# Side-chain replacements in a nanobody against an allene oxide cyclase barrel-like protein

The site on this allene oxide cyclase barrel-like domain-containing protein from Actinomycetes mixes greasy side chains with polar and charged groups, spread over strands and loops. A binder has to cover the nonpolar surface without stranding the polar groups, which give up water when buried. Every structure and outcome here is computed, and none is measured in an assay.

Target sequence: MNTATAITLEDIKEICHTTIVFGGKPESGEGAQFGVNLGSSVEFEDELYDADGTQIGTATGTSVIFARPDGTIMQIVSARDDYADGSVTWSGTYTMFPVTEPKSVPAHGISGRYHGLAGTRTFQLLDRPDPETSLIKSSLVLNG

Starting nanobody: EVQLVESGGGLVQAGGSLRLSCVASGIITGNSALAWYRQPPGNERDWVATIFGDNTQYADSVKGRFTVSRDNAKNTLYLQMNSLEPEDTATYYCWDEWRFIWGQGTLVTVSS

A model of the two together, with the target as the first chain:
Amino acid sequence: MNTATAITLEDIKEICHTTIVFGGKPESGEGAQFGVNLGSSVEFEDELYDADGTQIGTATGTSVIFARPDGTIMQIVSARDDYADGSVTWSGTYTMFPVTEPKSVPAHGISGRYHGLAGTRTFQLLDRPDPETSLIKSSLVLNG
Amino acid sequence: EVQLVESGGGLVQAGGSLRLSCVASGIITGNSALAWYRQPPGNERDWVATIFGDNTQYADSVKGRFTVSRDNAKNTLYLQMNSLEPEDTATYYCWDEWRFIWGQGTLVTVSS
Repeated sequence: MNTATAITLEDIKEICHTTIVFGGKPESGEGAQFGVNLGSSVEFEDELYDADGTQIGTATGTSVIFARPDGTIMQIVSARDDYADGSVTWSGTYTMFPVTEPKSVPAHGISGRYHGLAGTRTFQLLDRPDPETSLIKSSLVLNG
Repeated sequence: EVQLVESGGGLVQAGGSLRLSCVASGIITGNSALAWYRQPPGNERDWVATIFGDNTQYADSVKGRFTVSRDNAKNTLYLQMNSLEPEDTATYYCWDEWRFIWGQGTLVTVSS
């Protein structure tokens, strides 16, 4: 029994770099990369920093935009955080809009000090300074 | 450069209706996720509604009273507000969900 192990990483500064894999449409001007639609698939490779600005890891993954039968727009994400001391997967679905609302998905430690722990990865989109870059505040809470 | 310009705000009696417009430039509105937010006096900006493709989503507080729509030929987003209440008094902002761009806002005042 893993009775007392808990890991909390708060105030992670996540710089997200995205590539549209499917479903992007050209449009004029600076909006071309933002022409995503239902079924759009995005790959990302994110840098993870602590509150002091020190890089603590990377996140890689994919997401897809889809709709529930009732019309609610959703994203499904599948991703992995790689830290110096181990790795964590996180995946799930969440309502997409409003995009600035914090989102949470289940997370599972798969190696290192995270191995066998489970919990929640939370992320909140704060800004998009350009079409390929998103600034995200995130956290990871894992328990045994 | 993308710009969003709201118009149509004003003074309206409770129970009345008002239609807001947001003219977009530098984007194709049909390919965008566009939203309305509102900021009541002395409060934070609250999400009101989003349109993405043919899909619309609303905050619970406005469902059944407000309708978001767009006219892609005019590159314009609309907010039809019916059955207005004094609590709907706010500055209303057009917002691009993808580009994180705000309009300047348009004031709606609902008198009792």

Numbering runs sequentially along each chain, without an antibody scheme. Each mutant is built on, and compared with, the incumbent, the best design so far. Replacements are always in the binder.

## p.Phe52Asn/p.Trp98Ile

The predicted consequence of p.Phe52Asn/p.Trp98Ile is that binding worsens greatly. In the starting binder, CDR2 Phe52 rests against target Val36, Asn37, Leu38, Ile73 and Phe97. CDR3 Trp98 covers target Phe34, Val36, Met96 and Phe97 and hydrogen-bonds to the Phe34 backbone. The mutant cannot be placed reliably. Losing both rings probably uncovers too much nonpolar surface, though their shares are inseparable.

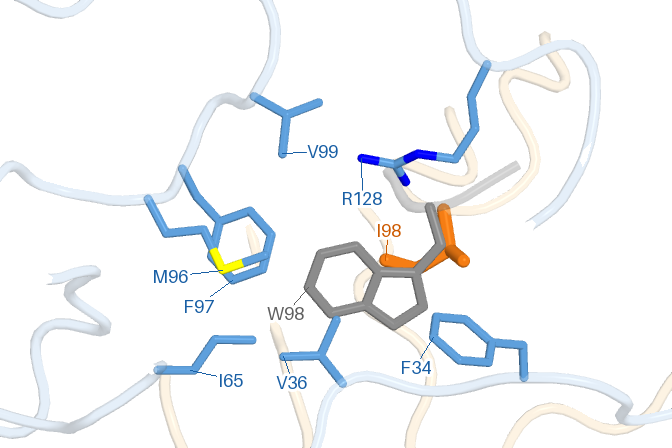
Close-up of p.Trp98Ile with target Phe34, Val36, Met96 and Phe97, showing the old side chain in gray, the new in orange and target residues in blue. Throughout, dashed lines are the polar contacts of just the one model drawn; a bond that most other predictions lack is treated as absent in the text.

## p.Ser32Leu/p.Phe100Ser

The p.Ser32Leu/p.Phe100Ser mutant is predicted to bind far worse. Binder Phe100, in CDR3, spans target Val99, Thr100 and Leu125 through Arg128, whereas serine reaches only Arg128, hydrogen-bonding to its backbone. CDR1 position 32 makes little contact either way. The binder shifts, and its Trp98 leaves target Phe97. The lost ring is the likelier cause.

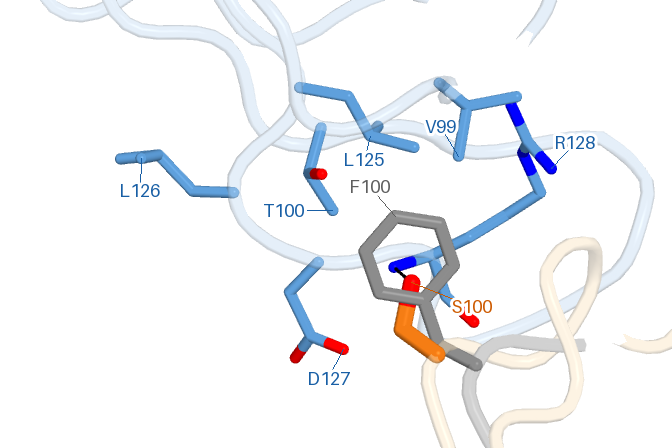
Close-up of p.Phe100Ser with target Val99, Thr100 and Leu125 through Arg128.

## p.Asn31Phe/p.Phe100Trp

For modelled binding, p.Asn31Phe/p.Phe100Trp is beneficial. In CDR1, binder Phe31 settles against target Asn37, where asparagine only skimmed nearby loop residues. Binder Trp100 gives up target Val99 and Thr100 but keeps Leu125 through Arg128 and adds a hydrogen bond to Asp127. Indole offers a broad face and an NH donor, which plausibly suits this mixed patch, although either replacement could contribute. This mutant becomes the incumbent.

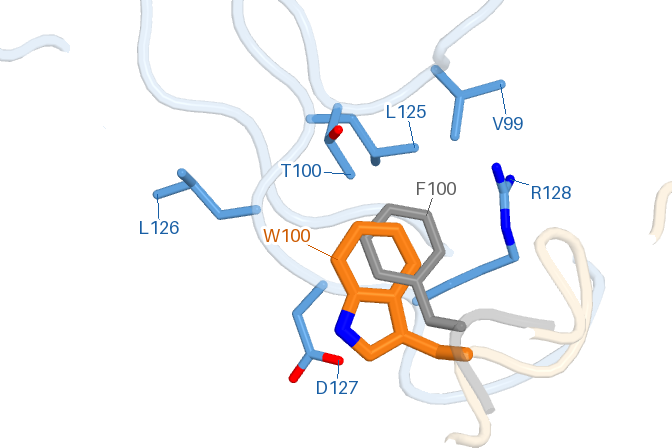
Close-up of p.Phe100Trp with target Leu125, Leu126, Asp127 and Arg128.

## p.Gly30Ser/p.Asn55Tyr

According to the prediction, p.Gly30Ser/p.Asn55Tyr binds about as well as the incumbent. CDR1 position 30 has no consistent partner before or after. In CDR2, binder Tyr55 extends asparagine's contact with target Ile73 to Leu38, Ala67 and Gly71. The contacts do not explain why wider coverage brings no gain. Neither replacement is kept.

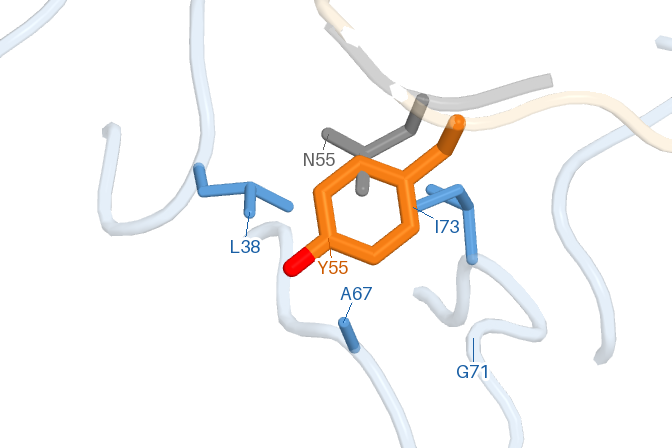
Close-up of p.Asn55Tyr with target Leu38, Ala67, Gly71 and Ile73.

## p.Thr50Tyr/p.Asn55Trp

Following p.Thr50Tyr/p.Asn55Trp, predicted affinity falls sharply. In the incumbent's CDR2, Thr50 touches target Phe97 and Asn55 touches target Ile73. With large rings at both positions, no dependable binding arrangement emerges. Crowding is a reasonable guess, perhaps at position 50, since 55 has already accommodated tyrosine.

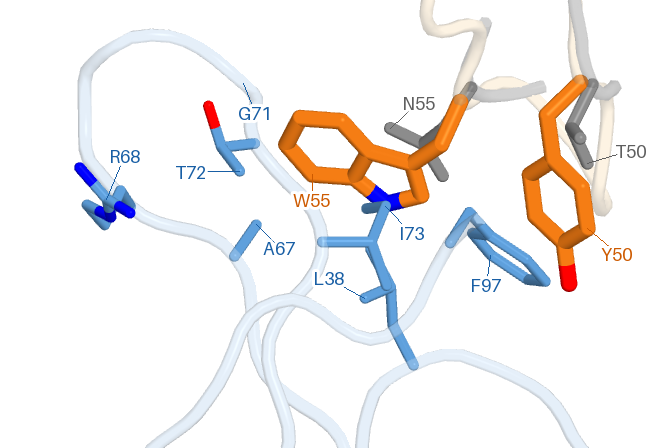
The p.Thr50Tyr/p.Asn55Trp mutant laid onto the earlier design's pose, with target Leu38, Ala67, Ile73 and Phe97.

## p.Ala33Met/p.Gln57Leu

With p.Ala33Met/p.Gln57Leu, computed binding worsens. Binder Met33, in CDR1, adds target Met96 to alanine's contact with Phe97. In CDR2, binder Gln57 hydrogen-bonds to the target backbone at Gly71 and Ile73; leucine lies against Ile73 and Phe97 but loses those bonds. Extra nonpolar contact may not repay leaving backbone groups unpartnered, though methionine's bulk could also cost something.

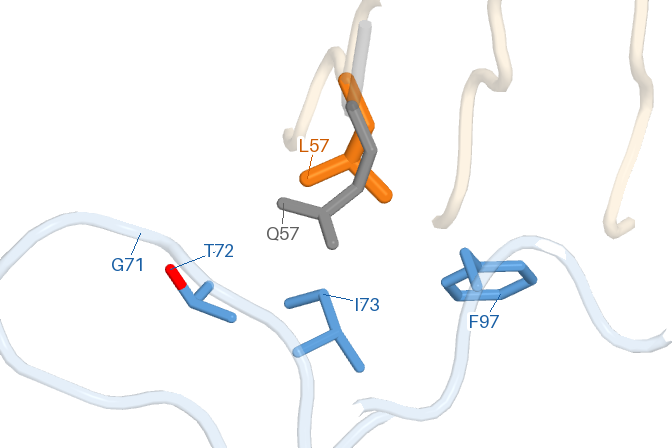
Close-up of p.Gln57Leu with target Gly71, Thr72, Ile73 and Phe97.

## p.Thr29Tyr/p.Phe31Ile

The p.Thr29Tyr/p.Phe31Ile mutant is expected to bind about as well as the incumbent. CDR1 position 29 finds no lasting partner as either residue. Binder Ile31 gives up phenylalanine's contact with target Asn37 and merely grazes Phe34. This tolerance suggests that the earlier gain owes more to binder Trp100 than to Phe31. The incumbent stays.

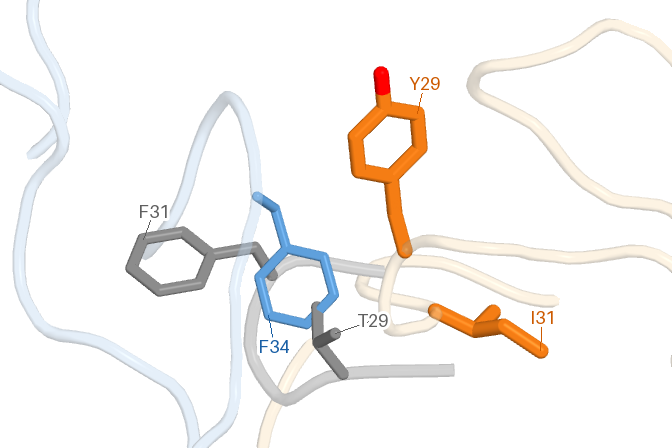
Close-up of p.Thr29Tyr/p.Phe31Ile with target Phe34, the old binder laid onto the new pose.

## p.Thr29Phe/p.Trp100Tyr

For predicted binding, p.Thr29Phe/p.Trp100Tyr is strongly detrimental. Binder Phe29 only brushes target Gln33. Binder Tyr100 keeps target Leu125, Asp127 and Arg128 but loses Leu126 and the hydrogen bond to Asp127. Binder Glu97 gains a salt bridge to target Arg128 while leaving Phe97, and binder Trp98 loses its backbone bond to Arg128. Since position 29 has tolerated a ring, phenol is probably a poor substitute for indole at 100.

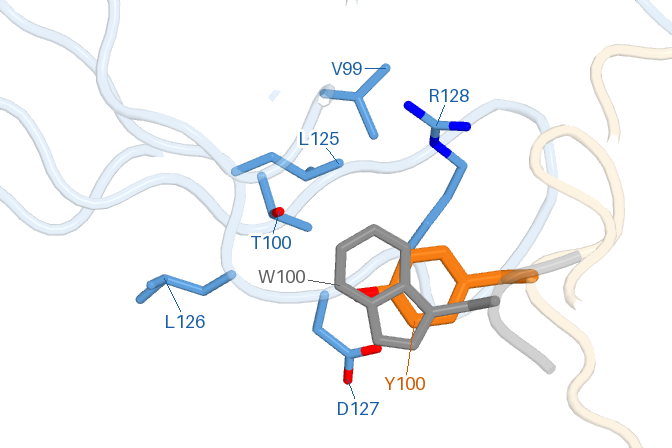
Close-up of p.Trp100Tyr with target Leu125, Leu126, Asp127 and Arg128.

## p.Asn55Tyr/p.Trp95Phe

According to the prediction, p.Asn55Tyr/p.Trp95Phe binds better than the incumbent. Binder Tyr55 reaches beyond target Ile73 to Ala67 and Gly71. At the base of CDR3, Phe95 skims target Val99 and Thr100, where tryptophan had no stable contact. Binder Trp100 gains target Val99 and a hydrogen bond to the Leu126 backbone. Tyr55 brought no gain alongside Ser30, so the smaller ring at 95 may help CDR3 settle, alone or in combination. Both replacements are carried forward.

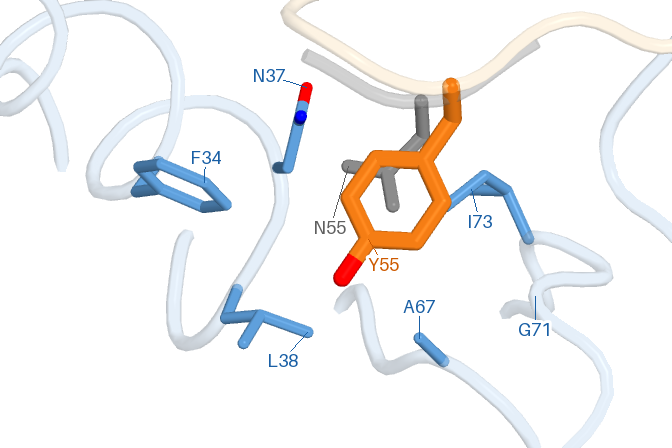
Close-up of p.Asn55Tyr with target Leu38, Ala67, Gly71 and Ile73.

## p.Gly53Asn/p.Glu97Val

After p.Gly53Asn/p.Glu97Val, predicted affinity increases. Binder Asn53, in CDR2, just reaches target Leu38, where glycine had no regular partner. CDR3 Val97 keeps glutamate's contact with target Val99 but loses Phe97 and a backbone hydrogen bond to Arg128. Lost contacts do not explain a gain; removing a carboxylate from nonpolar surroundings might, by lowering the cost of shedding water. Both replacements join the incumbent.

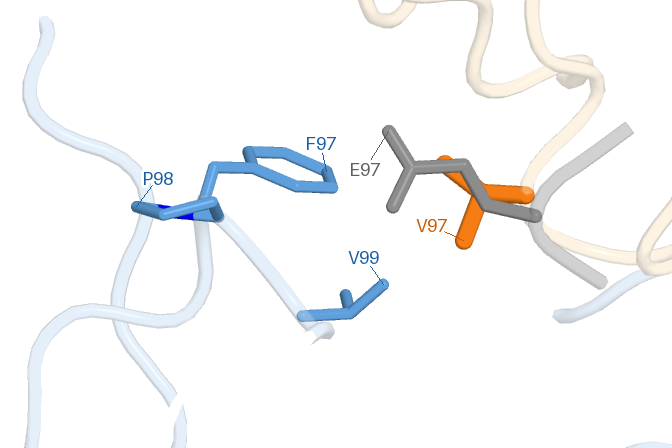
Close-up of p.Glu97Val with target Phe97, Pro98 and Val99.

## p.Ser32Gly/p.Phe95Trp

The modelled consequence of p.Ser32Gly/p.Phe95Trp is that binding worsens. Binder Gly32 loses serine's backbone hydrogen bond to target Gln33. The restored Trp95 presses on target Val99 and Thr100, while binder Trp100 loses Val99, despite gaining a bond to Asp127, and binder Trp98 loses target Ile65. The larger ring may displace its neighbors, or glycine may loosen CDR1.

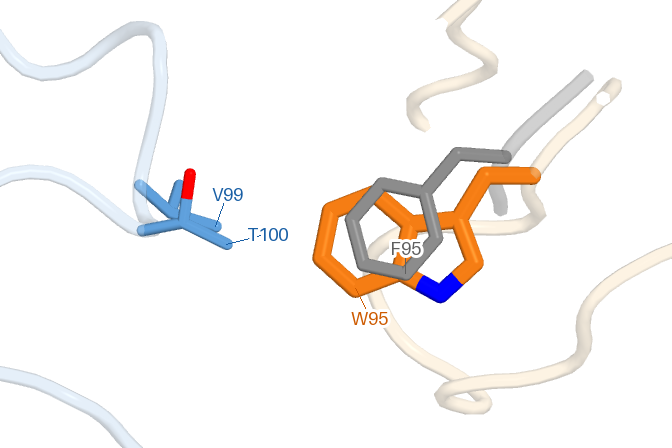
Close-up of p.Phe95Trp with target Val99 and Thr100.

## p.Tyr55Phe/p.Phe95Met

The p.Tyr55Phe/p.Phe95Met mutant is predicted to bind about as well as the incumbent. Binder Phe55 covers the same target Leu38, Ala67, Gly71 and Ile73 as tyrosine, so the hydroxyl appears dispensable. Binder Met95 drops a marginal contact with target Val99, consistent with that position needing little direct contact. Neither replacement is adopted.

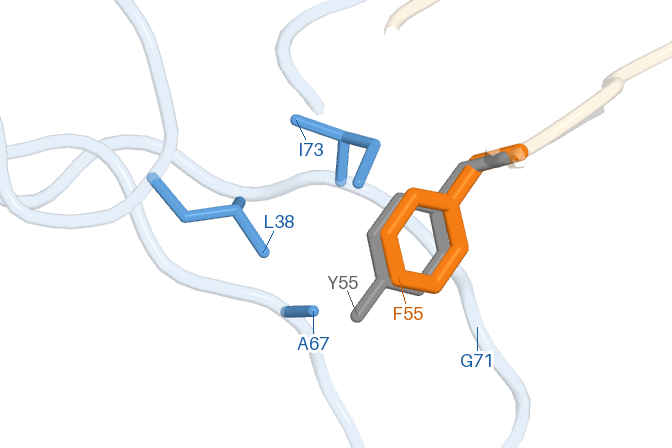
Close-up of p.Tyr55Phe with target Leu38, Ala67, Gly71 and Ile73.

## p.Gln57Tyr/p.Trp100Asn

For computed binding, p.Gln57Tyr/p.Trp100Asn is severely detrimental. In the incumbent, Gln57 hydrogen-bonds to the backbone of target Ile73, and Trp100 covers target Val99, Thr100 and Leu125 through Arg128. The mutant has no trustworthy placement. Asparagine can donate a hydrogen bond but lacks indole's surface, a likely liability, although Tyr57 may share the blame.

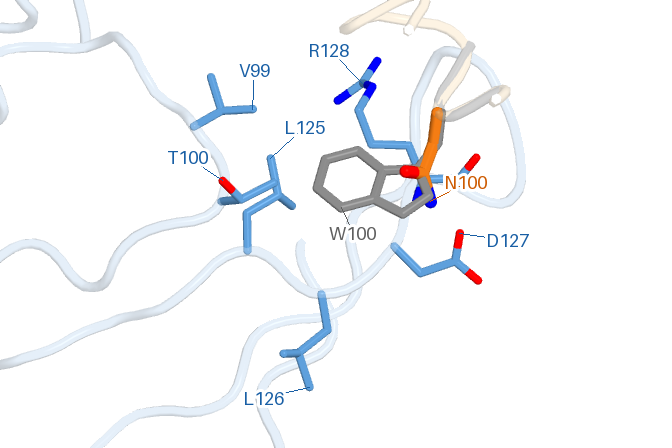
The p.Trp100Asn replacement, with the mutant laid onto the earlier design's pose beside target Val99, Thr100 and Leu125 through Arg128.

## p.Thr29Asn/p.Trp100Val

According to the prediction, p.Thr29Asn/p.Trp100Val binds far worse than the incumbent. Binder Thr29 by now touches target Gly31 and hydrogen-bonds to Gln33, and asparagine retains only glancing contact. Binder Val100 reaches just target Asp127 and Arg128, losing both leucines, Val99, Thr100 and the Leu126 backbone bond. Hydrophobicity without reach seems insufficient here.

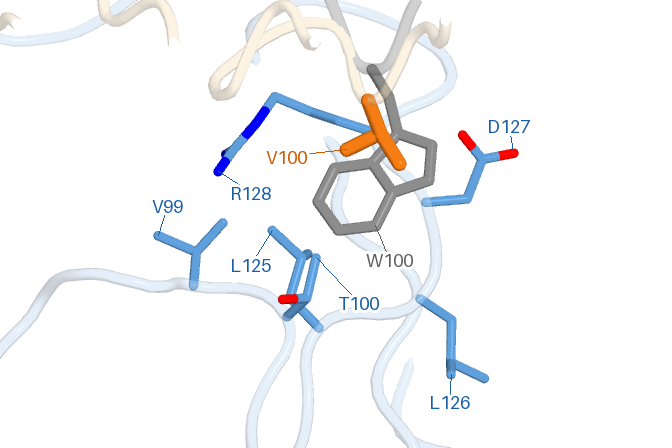
Close-up of p.Trp100Val with target Val99, Thr100 and Leu125 through Arg128.

## p.Phe31Leu/p.Ala33Gly

Following p.Phe31Leu/p.Ala33Gly, predicted affinity is maintained. Binder Phe31 lies against target Pro26, Gln33 and Asn37, and binder Ala33 against target Phe97; neither replacement holds a persistent contact. The backbone hydrogen bond to target Arg128 passes from binder Trp98 to Val97. These CDR1 contacts apparently contribute little, and the incumbent stays.

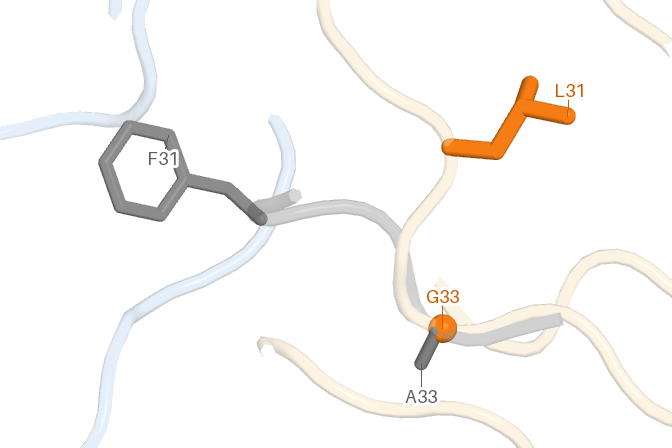
Close-up of p.Phe31Leu/p.Ala33Gly, the old binder laid onto the new pose, with no target residue close enough to be drawn.

## p.Phe52Leu/p.Trp100Phe

With p.Phe52Leu/p.Trp100Phe, modelled binding worsens. Binder Leu52 keeps target Phe97 but loses Leu38, Ile65 and Ile73. Binder Phe100 keeps target Leu125 through Arg128 but loses Val99, Thr100 and the Leu126 backbone bond. Both side chains shrink and cover less, so either could account for the decline.

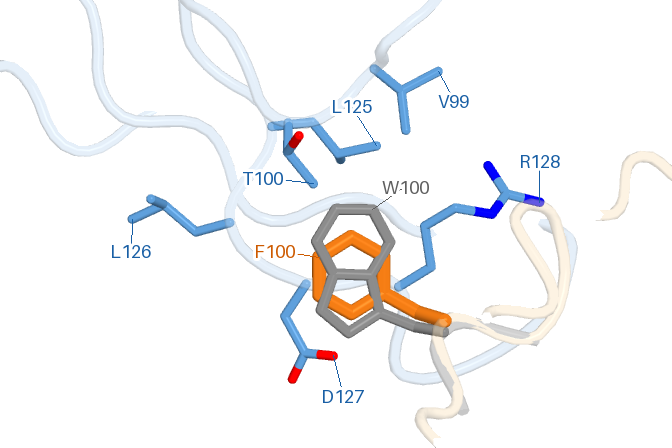
Close-up of p.Trp100Phe with target Val99, Thr100 and Leu125 through Arg128.

## The best design and what the predictions favor

The best design carries p.Asn31Phe/p.Gly53Asn/p.Asn55Tyr/p.Trp95Phe/p.Glu97Val/p.Phe100Trp. It is predicted to bind far better than the starting nanobody, with a confidently modelled interface.

Final nanobody: EVQLVESGGGLVQAGGSLRLSCVASGIITGFSALAWYRQPPGNERDWVATIFNDYTQYADSVKGRFTVSRDNAKNTLYLQMNSLEPEDTATYYCFDVWRWIWGQGTLVTVSS

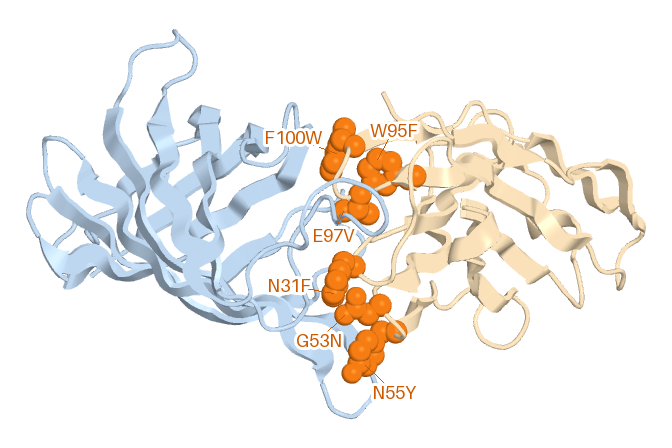
The whole final complex, target in pale blue and binder in pale orange, with side chains that differ from the start as orange spheres.

Because replacements come in pairs, each preference is an inference. The clearest is for tryptophan at binder position 100, spanning target Val99, Thr100 and Leu125 through Arg128 while supplying a hydrogen bond. The predictions also favor keeping binder Trp98 over target Phe34, Val36, Ile65 and Met96, and binder Phe52 among target Leu38, Ile65, Ile73 and Phe97.

Around these rings, the favored binder has tyrosine or phenylalanine at 55 against target Ala67 and Ile73, glutamine at 57 to pair with the target backbone, and uncharged valine at 97 beside target Val99. Phenylalanine or methionine appears to suit binder position 95 better than tryptophan, while 31 accepts several nonpolar side chains.

The predictions argue against shrinking the binder's rings at 52, 98 and 100, against tyrosine at 100, against losing the amide at 57, and against placing bulky rings at 50 and 55 together.